Designing a nanobody against a bacterial histidine triad nucleotide-binding protein

The target is a bacterial histidine triad nucleotide-binding protein: MNDSLFTKIRKGEIPGNIVYQDELCFAIEDIAPQAPIHILIIPIKEIEKVSDTSEEDINLLGHLLHVSKKIAQDHNLDNSYRLIINNGAKAGQTVFHIHVHLLGGKSLEWHPA

The starting nanobody, numbered sequentially along its chain: QVQLVESGGGSVQAGGSLRLSCAASGSILSSYIMAWFRQAPGKGREGVAVIGGRSLYFDAVKGRFTISQDNAKNTLYLQMNSLKPEDTAMYYCAALRPGEPGFPALVEEGLDYWGQGTQVTVSS

Co-folded model of the target and the binder:
């Protein structure tokens, strides 16, 4: 199987600014940030979509949210930030490896769709 | 209908400099992720640099090349300094429509639009 884009970044095969790494996940800065802080939190396990997870992945998914909180705290965003997970192409997902968008550092308007 | 036209290629001795330009149709540079790729003889197309709100450089050119854009002129640039014979390649301008995330711009298969290329030849 071919590695995902995010796995290639983690391995250093293509460039990316890694800002966090542990045994379950890593985080990188977006190339085209949509807010002053725009970070992607990505599991090392390659699962294409949240809808493809099973009960064995519950702790992994919880860990992604926990790390998102930790990164937000490190960037002084603990009062206000947004987490977005796009599931499927019609929901805007373009890289089929689960990733959580962490957005903050400015006021975020309510635009659910 | 996005059209990308590269220019500024040529022959230069090792250690020299060149500046490549890519003229884009429409006012796309303010929202699209723009990239330079290159293809050396007998090799696949490889990334050089990508720019969105941030710039990323592939290891082979880091510290020597600078990607930039002028939104008013709708033009993407690649300043190439300290050129080496291994930089000899056809250089391509490429673009990715806005999306989340922008990382598909780092691989050939992720780009939506391509220019025709401009040749850079670096002699030893």
């Amino acid at each position: 199987m071919n590695d995902s884009l995010f796995t290639k970044i983690r391995k250093g095969e293509i460039p990316g600014n890694i800002v966090y790494q542990d045994e379950l996940c890593f985080a990188i800065e977006d190339i085209a940030p949509q807010a002053p802080i725009h970070i992607l939190i990505i599991p090392i396990k390659e699962i294409e979509k949240v809808s493809d997870t099973s009960e064995e992945d519950i702790n992994l998914l919880g860990h992604l949210l926990h790390v998102s909180k930790k990164i937000a705290q490190d960037h002084n965003l603990d009062n206000s930030y947004r987490l977005i997970i796009n599931n499927g192409a019609k929901a805007g997902q373009t890289v089929f490896h689960i990733h959580v968008h962490l957005l903050g550092g400015k006021s975020l308007e309510w635009h659910p769709a | 209908q996005v059209q990308l036209v590269e220019s500024g290629g040529g022959s230069v001795q090792a250690g020299g400099s060149l500046r490549l330009s890519c003229a884009a149709s429409g006012s796309i540079l303010s929202s699209y992720i723009m990239a330079w790729f290159r293809q050396a003889p007998g090799k696949g197309r490889e990334g050089v640099a990508v720019i969105g709100g941030r710039s990323l450089y592939f290891d082979a050119v880091k510290g020597r090349f600078t990607i930039s854009q002028d939104n008013a002129k709708n033009t993407l640039y690649l300043q190439m300094n300290s050129l080496k014979p291994e930089d000899t390649a056809m250089y391509y301008c490429a673009a990715l429509r806005p999306g989340e995330p922008g990382f598909p711009a780092l691989v050939e298969e992720g780009l939506d639009y391509w220019g025709q290329g401009t040749q850079v030849t670096v002699s030893s």

Nothing here was measured in a lab: all structures and mutation effects are computed predictions.

The first mutant is P101S, in the binder's CDR3 loop, where Pro101 rests against the target's Phe6, Leu40, Val95 and His99. The mutation is expected to help, and this mutant becomes the parent, the design on which further mutations are made. Serine itself only grazes the target, but the neighboring binder residues gain hydrogen bonds, Gly99 to target Gln34 and Glu100 to target Asn86. Removing the rigid proline may let the loop settle more favorably.

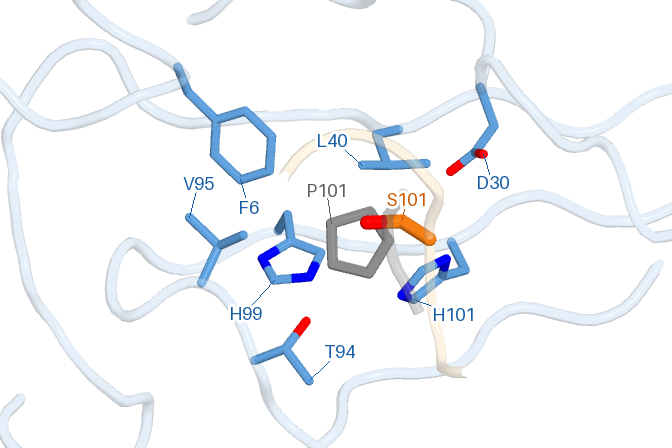
P101S near target Phe6, Asp30, Leu40 and Val95, with the old side chain gray, the new one orange and target residues blue. Here and below, any dashes link polar atoms that lie close in one sampled model; some don't hold up in repeat predictions, and the text doesn't count them.

Next door, E100L replaces a glutamate that hydrogen-bonds to the target's Asn86, Thr94, His99 and His101. This is expected to hurt, so the parent stays. Leucine lies against target His38, Ile84 and His101, but its side chain cannot form hydrogen bonds. Nonpolar contact seems a poor substitute for a carboxylate in this polar pocket.

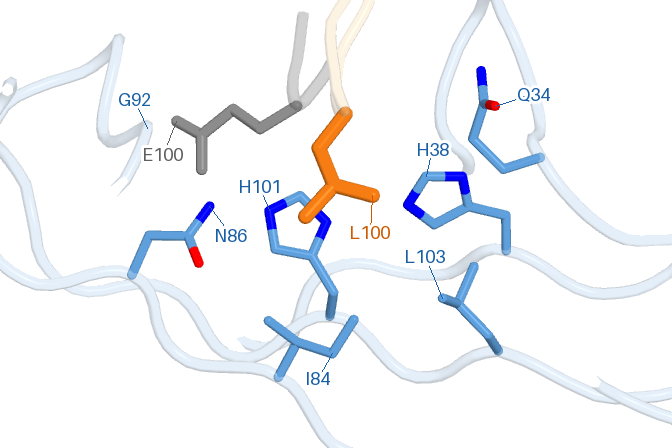
E100L with target His38, Ile84, Asn86 and His101.

L106W enlarges a CDR3 leucine that touches a hydrophobic patch of target Ile9, Ile14, Pro15 and Ile31. The prediction is that it hurts badly. Tryptophan keeps Ile14 and Pro15 and hydrogen-bonds to the Pro15 backbone, but loses both other isoleucines, while binder Phe58 leaves Ile14. The broad ring probably fits poorly in leucine's place.

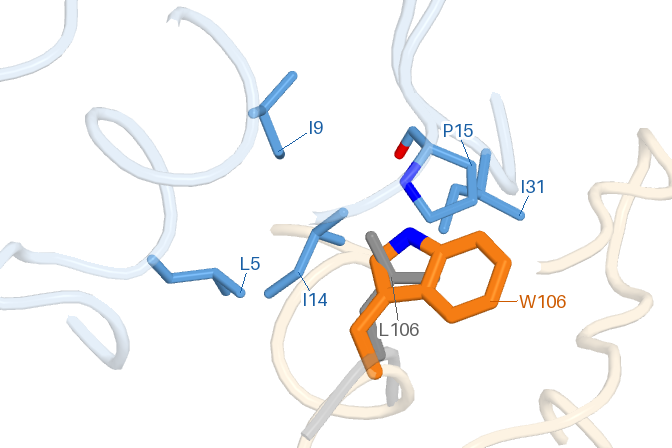
L106W with target Ile9, Ile14, Pro15 and Ile31.

L106M puts an unbranched, flexible side chain on the same patch. It too is expected to hurt a great deal, and Leu106 stays. Of leucine's partners, methionine retains only target Ile14. Since the two residues are similar in size and both hydrophobic, shape seems to matter here.

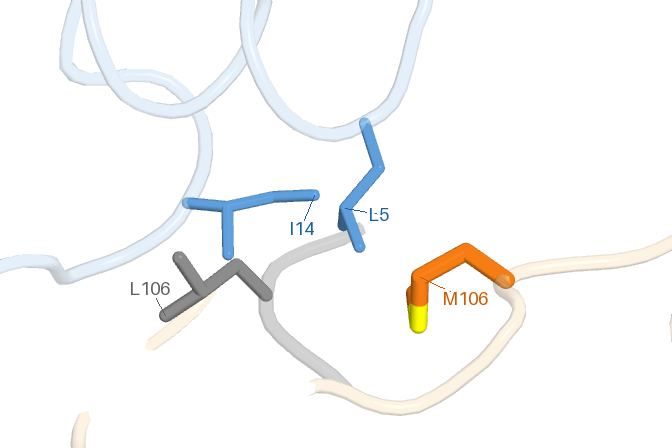
L106M near target Leu5 and Ile14, with the old binder laid onto the new pose.

F103L shrinks a CDR3 phenylalanine surrounded by the target's Leu5, Phe6, Ile9, Ile28, Glu29, Asp30, Ile31 and Leu40. The change is expected to help and is carried into the parent. Leucine keeps only Phe6 and Ile31, yet binder Ser101 gains a hydrogen bond to target Asp30, and the backbone of binder Glu100 gains one to target Gln34. A smaller side chain may let the rest of the loop seat better, even while touching less itself.

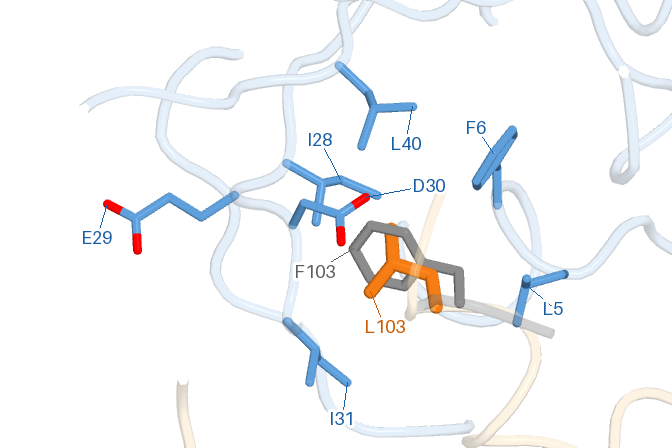
F103L with target Phe6, Ile28, Ile31 and Leu40.

In CDR2, V50M lengthens a valine that contacts target Ile31. This mutant is expected to hurt binding and is set aside. Methionine still touches Ile31, but the binder's Gly99 and Glu100 lose their backbone hydrogen bonds to target Gln34. The extra length may disturb how CDR3 sits.

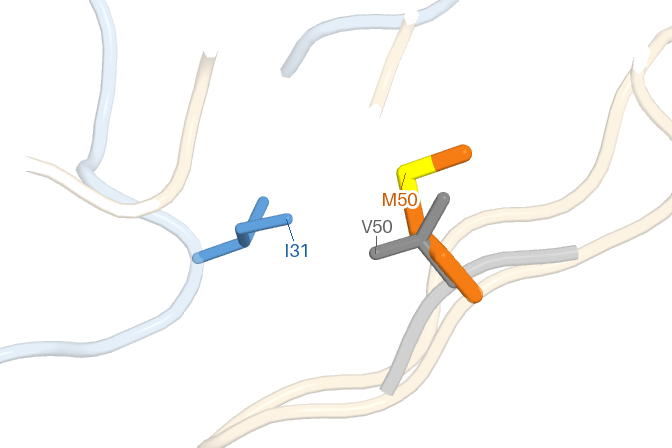
V50M beside target Ile31.

V50I and L106F come together, changing the binder's valine on target Ile31 and its leucine, which in this parent rests on target Pro15. The pair is expected to hurt severely. Ile50 keeps its partner and Phe106 reaches target Ile9, Ile14, Pro15 and Ile31, but binder Leu103 and Pro104 lose Ile31 and Leu5, respectively. Crowding is plausible, though neither mutation can be blamed alone.

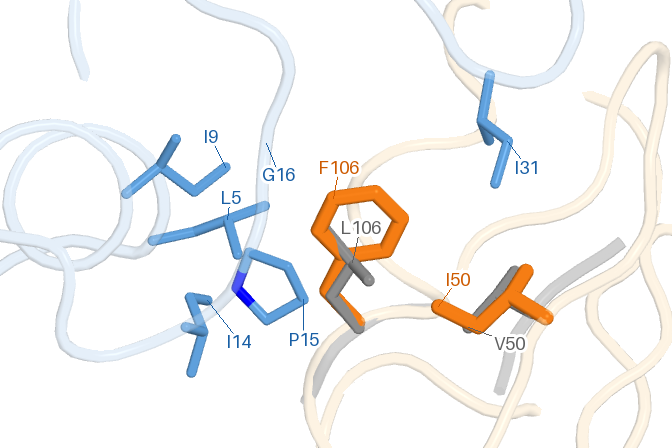
L106F and V50I with target Ile9, Ile14, Pro15 and Ile31.

G102I adds a side chain to a CDR3 glycine whose backbone hydrogen-bonds to target Asp30. It is expected to hurt substantially. Isoleucine contacts target Ile31 and Ala32, but the Asp30 bond disappears, along with the loop's bonds to target Gln34 and binder Ile33's contact with Ala32. Glycine probably allows a close approach, or a backbone shape, that isoleucine cannot.

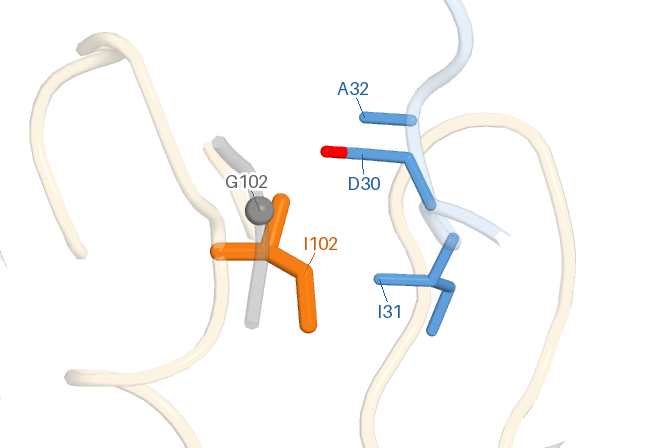
G102I with target Asp30, Ile31 and Ala32.

E100D keeps the binder's negative charge but shortens the side chain that bonds to target Asn86, Thr94, His99 and His101. Even this conservative swap is expected to hurt. Aspartate still hydrogen-bonds to Thr94 and His99, but no longer to Asn86 or His101. The pocket appears to need glutamate's reach as well as its chemistry.

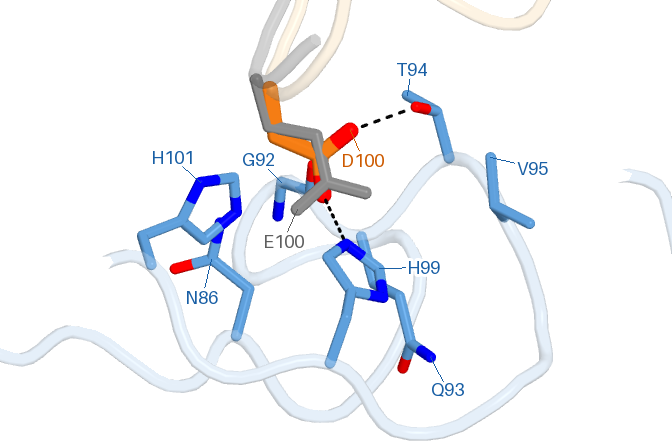
E100D with target Asn86, Thr94, His99 and His101.

E100Y offers those same polar target residues an aromatic ring with a hydroxyl tip. The prediction is again that binding is hurt, so the parent keeps Glu100. Tyrosine leans on target Asn86 and Gly92 and makes none of glutamate's hydrogen bonds. A hydroxyl on a rigid ring apparently cannot serve several partners as the carboxylate does.

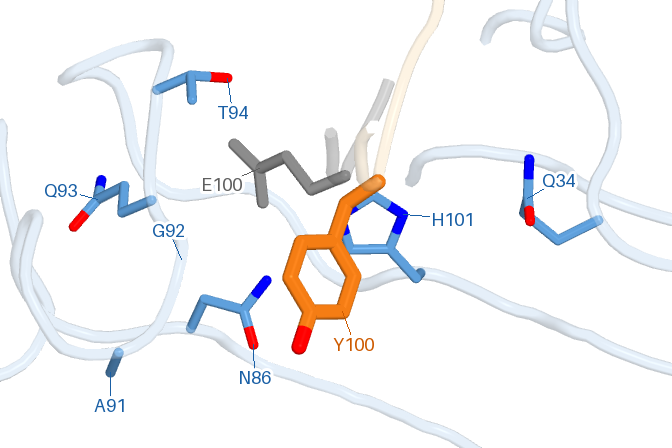
E100Y with target Asn86, Gly92, Thr94 and His101.

G52L alters a CDR2 glycine that only brushes target Ile31. This one is expected to hurt. Leucine adds little contact, while binder Gly53 loses its backbone hydrogen bond to Ile31 and binder Arg54 loses its salt bridge to target Glu29. The glycine's value probably lies in letting its neighbors sit correctly.

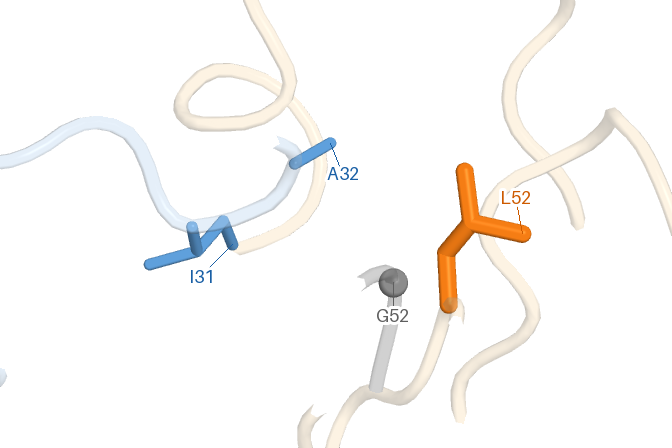
G52L near target Ile31 and Ala32.

G102T places a polar side chain on the CDR3 glycine that bonds to target Asp30 through its backbone. The mutation is expected to hurt heavily. Threonine hydrogen-bonds to Asp30 and the backbone of target Ile31, yet the binder loses the same Gln34 bonds and Ile33 contact as with isoleucine. Both replacements branch close to the backbone, which suggests a problem of space or conformation more than polarity.

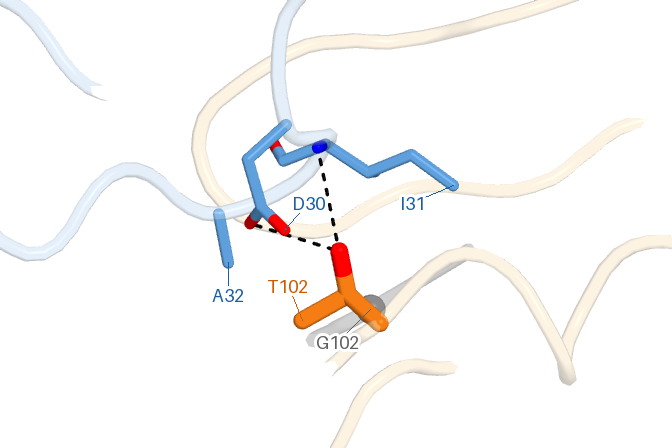
G102T with target Asp30, Ile31 and Ala32.

P104R replaces a CDR3 proline lying on target Leu5 and Val95. It is expected to make little difference and is not adopted. Arginine keeps Val95 and trades Leu5 for target Thr94. Its long aliphatic stem may stand in for the proline ring.

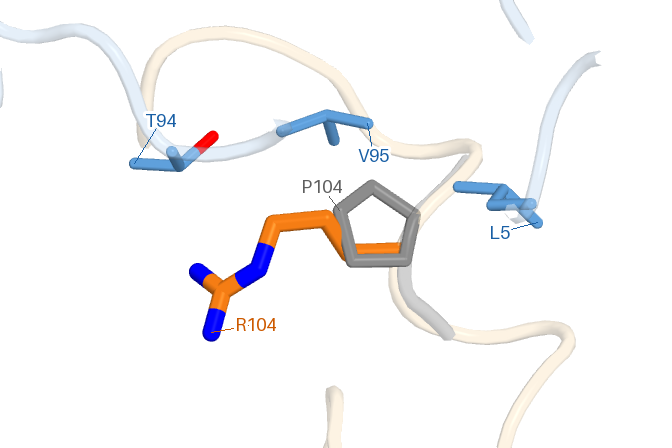
P104R with target Leu5, Thr94 and Val95.

L103T puts a smaller, polar residue where the binder's leucine meets target Phe6 and Ile31. The change is expected to hurt. Threonine touches target Leu5 and Phe6 but loses Ile31, and binder Pro104 comes off Leu5. Its hydroxyl may be poorly accommodated in these largely nonpolar surroundings.

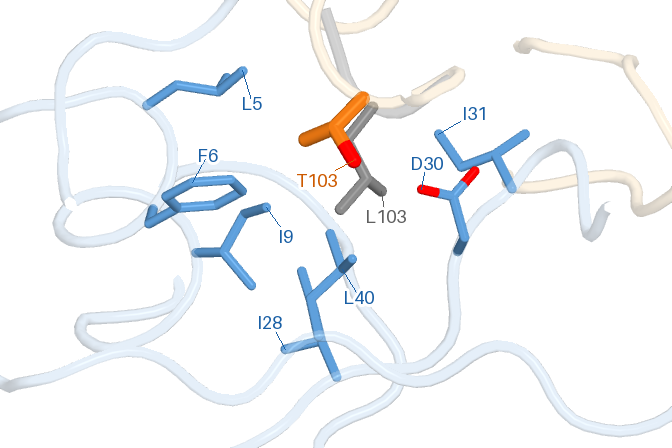
L103T with target Leu5, Phe6 and Ile31.

L103R brings a long, positively charged side chain to the same spot by Phe6 and Ile31. Here the mutation is expected to hurt sharply, and Leu103 remains. Arginine contacts target Phe6 and Ile28 and hydrogen-bonds to the backbone of target Glu29, while CDR3 loses its bonds to target Gln34. Fitting a bulky charge among hydrophobic residues is probably costly.

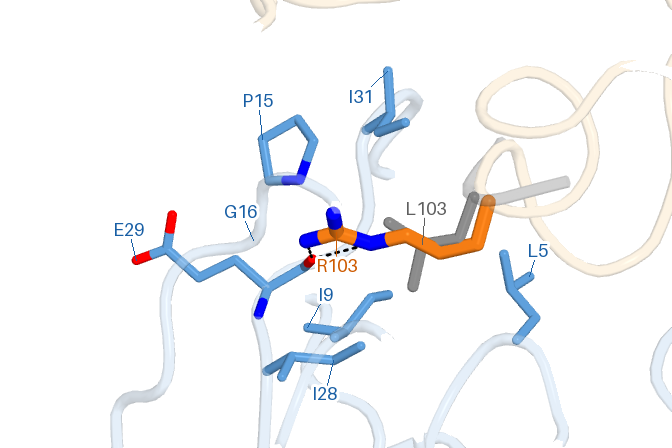
L103R with target Ile28, Glu29 and Ile31.

The next mutant combines I51A, at a CDR2 residue with no lasting target contact, and E100D, at the glutamate in the polar pocket. Together they are expected to hurt. Ala51 only skims target Ile31, and Asp100 again lacks the bonds to target Asn86 and His101. E100D was unfavorable alone and could account for the result, leaving the effect of I51A unknown.

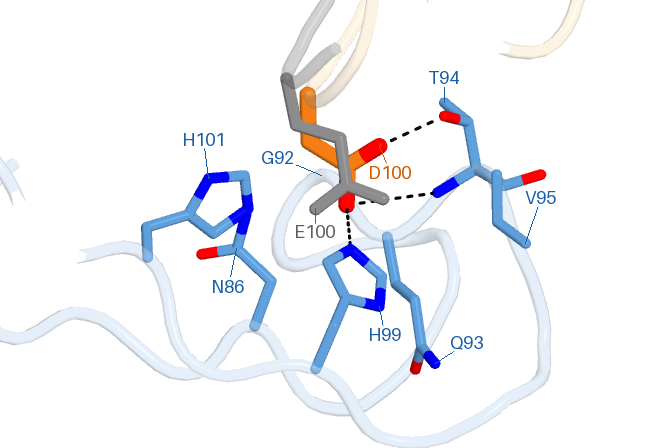
E100D, in the mutant also carrying I51A, with target Asn86, Thr94, His99 and His101.

R54Y is paired with L103G. In CDR2, Arg54 forms a salt bridge with target Glu29, bonds to the Ile31 backbone and touches Pro33, while Leu103 contacts target Phe6 and Ile31. Binding is expected to stay about level, and the parent is retained. Tyrosine hydrogen-bonds to the backbone of target Glu29 and Asp30 and lies along Asp30, Ile31 and Pro33, whereas Gly103 makes almost no contact. A gain may offset a loss, or both changes may be tolerated.

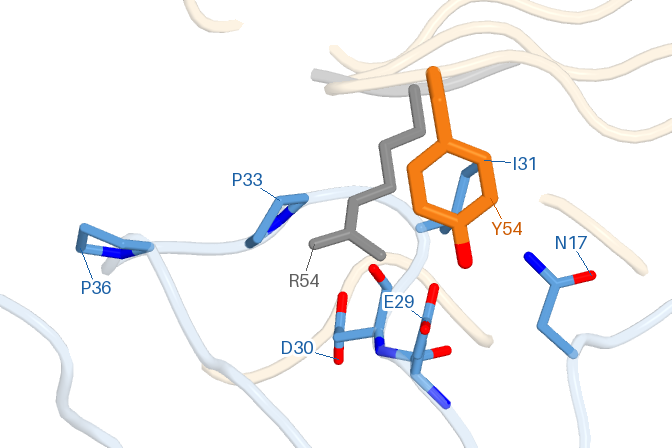
R54Y, in the mutant also carrying L103G, with target Glu29, Asp30, Ile31 and Pro33.

G53S and G99E replace two binder glycines that make backbone hydrogen bonds, Gly53 in CDR2 to target Ile31 and Gly99 in CDR3 to target Gln34. The combination is expected to help, and it becomes the parent. Ser53 keeps its backbone bond, adds another hydrogen bond to the Ile31 backbone, and nestles against Ile31 and target Pro33. Glu99 only grazes target Gln34 and Thr94. The contacts suggest serine as the contributor, but neither mutation was tried alone.

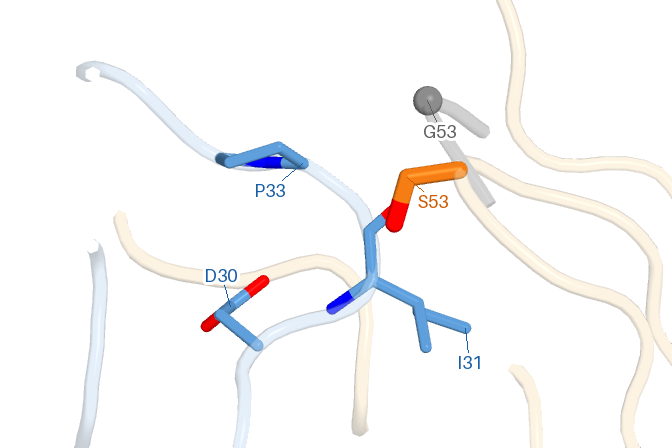
G53S, in the mutant also carrying G99E, with target Asp30, Ile31 and Pro33.

F58L removes a CDR2 aromatic ring that covers target Ile14 and Pro15. This is expected to hurt considerably, so Phe58 stays. Leucine hardly reaches Pro15, and the binder's Ile33 and Ser53 stop packing against target Ile31. The ring probably both covers this stretch of target loop and steadies nearby contacts.

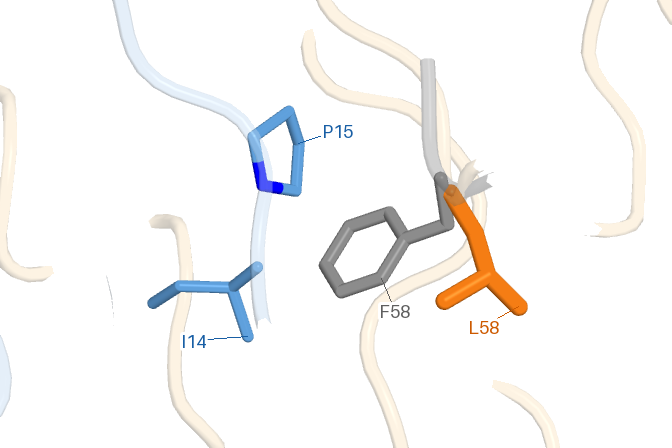
F58L with target Ile14 and Pro15.

The best design overall carries G53S, G99E, P101S and F103L, and is predicted to bind far better than the starting nanobody, with a confidently modelled interface: QVQLVESGGGSVQAGGSLRLSCAASGSILSSYIMAWFRQAPGKGREGVAVIGSRSLYFDAVKGRFTISQDNAKNTLYLQMNSLKPEDTAMYYCAALRPEESGLPALVEEGLDYWGQGTQVTVSS

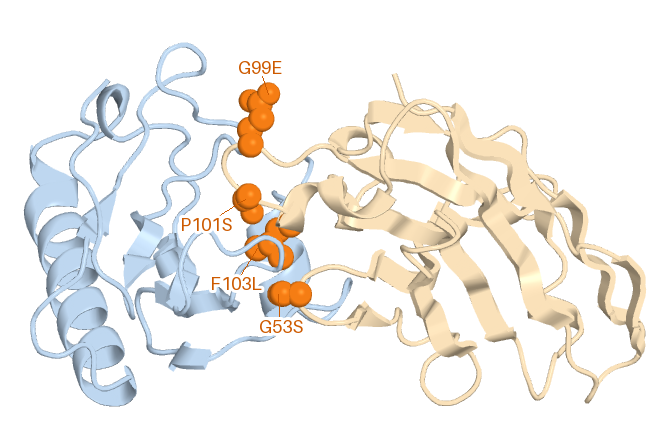
The final complex, with the target pale blue, the binder pale orange and the side chains that differ from the start as orange spheres.

For this target, the predictions favor a glutamate at binder position 100, long enough to hydrogen-bond with target Asn86, Thr94, His99 and His101. The adjoining loop does best with serine at 101 and glycine at 102, both bonding to target Asp30. On the hydrophobic surface, the predictions favor leucine at binder position 103 against target Ile28 and Ile31, leucine at 106 against target Leu5, Ile9 and Pro15, and phenylalanine at 58 over target Ile14 and Pro15.

In the binder's CDR2, they favor valine at 50, glycine at 52 and serine at 53 bonding to the target's Ile31 backbone, although that serine was only tried together with Glu99. Binder Arg54 supplies a salt bridge to target Glu29 but may be replaceable, and position 104 accepts arginine as well as proline.

The changes to avoid are shorter, nonpolar or aromatic replacements for binder Glu100, branched side chains at 52 or 102, threonine or arginine at 103, methionine at 50, methionine or bulky rings at 106, and loss of the ring at 58. New contacts at one position are often not expected to help when the neighboring residues lose theirs.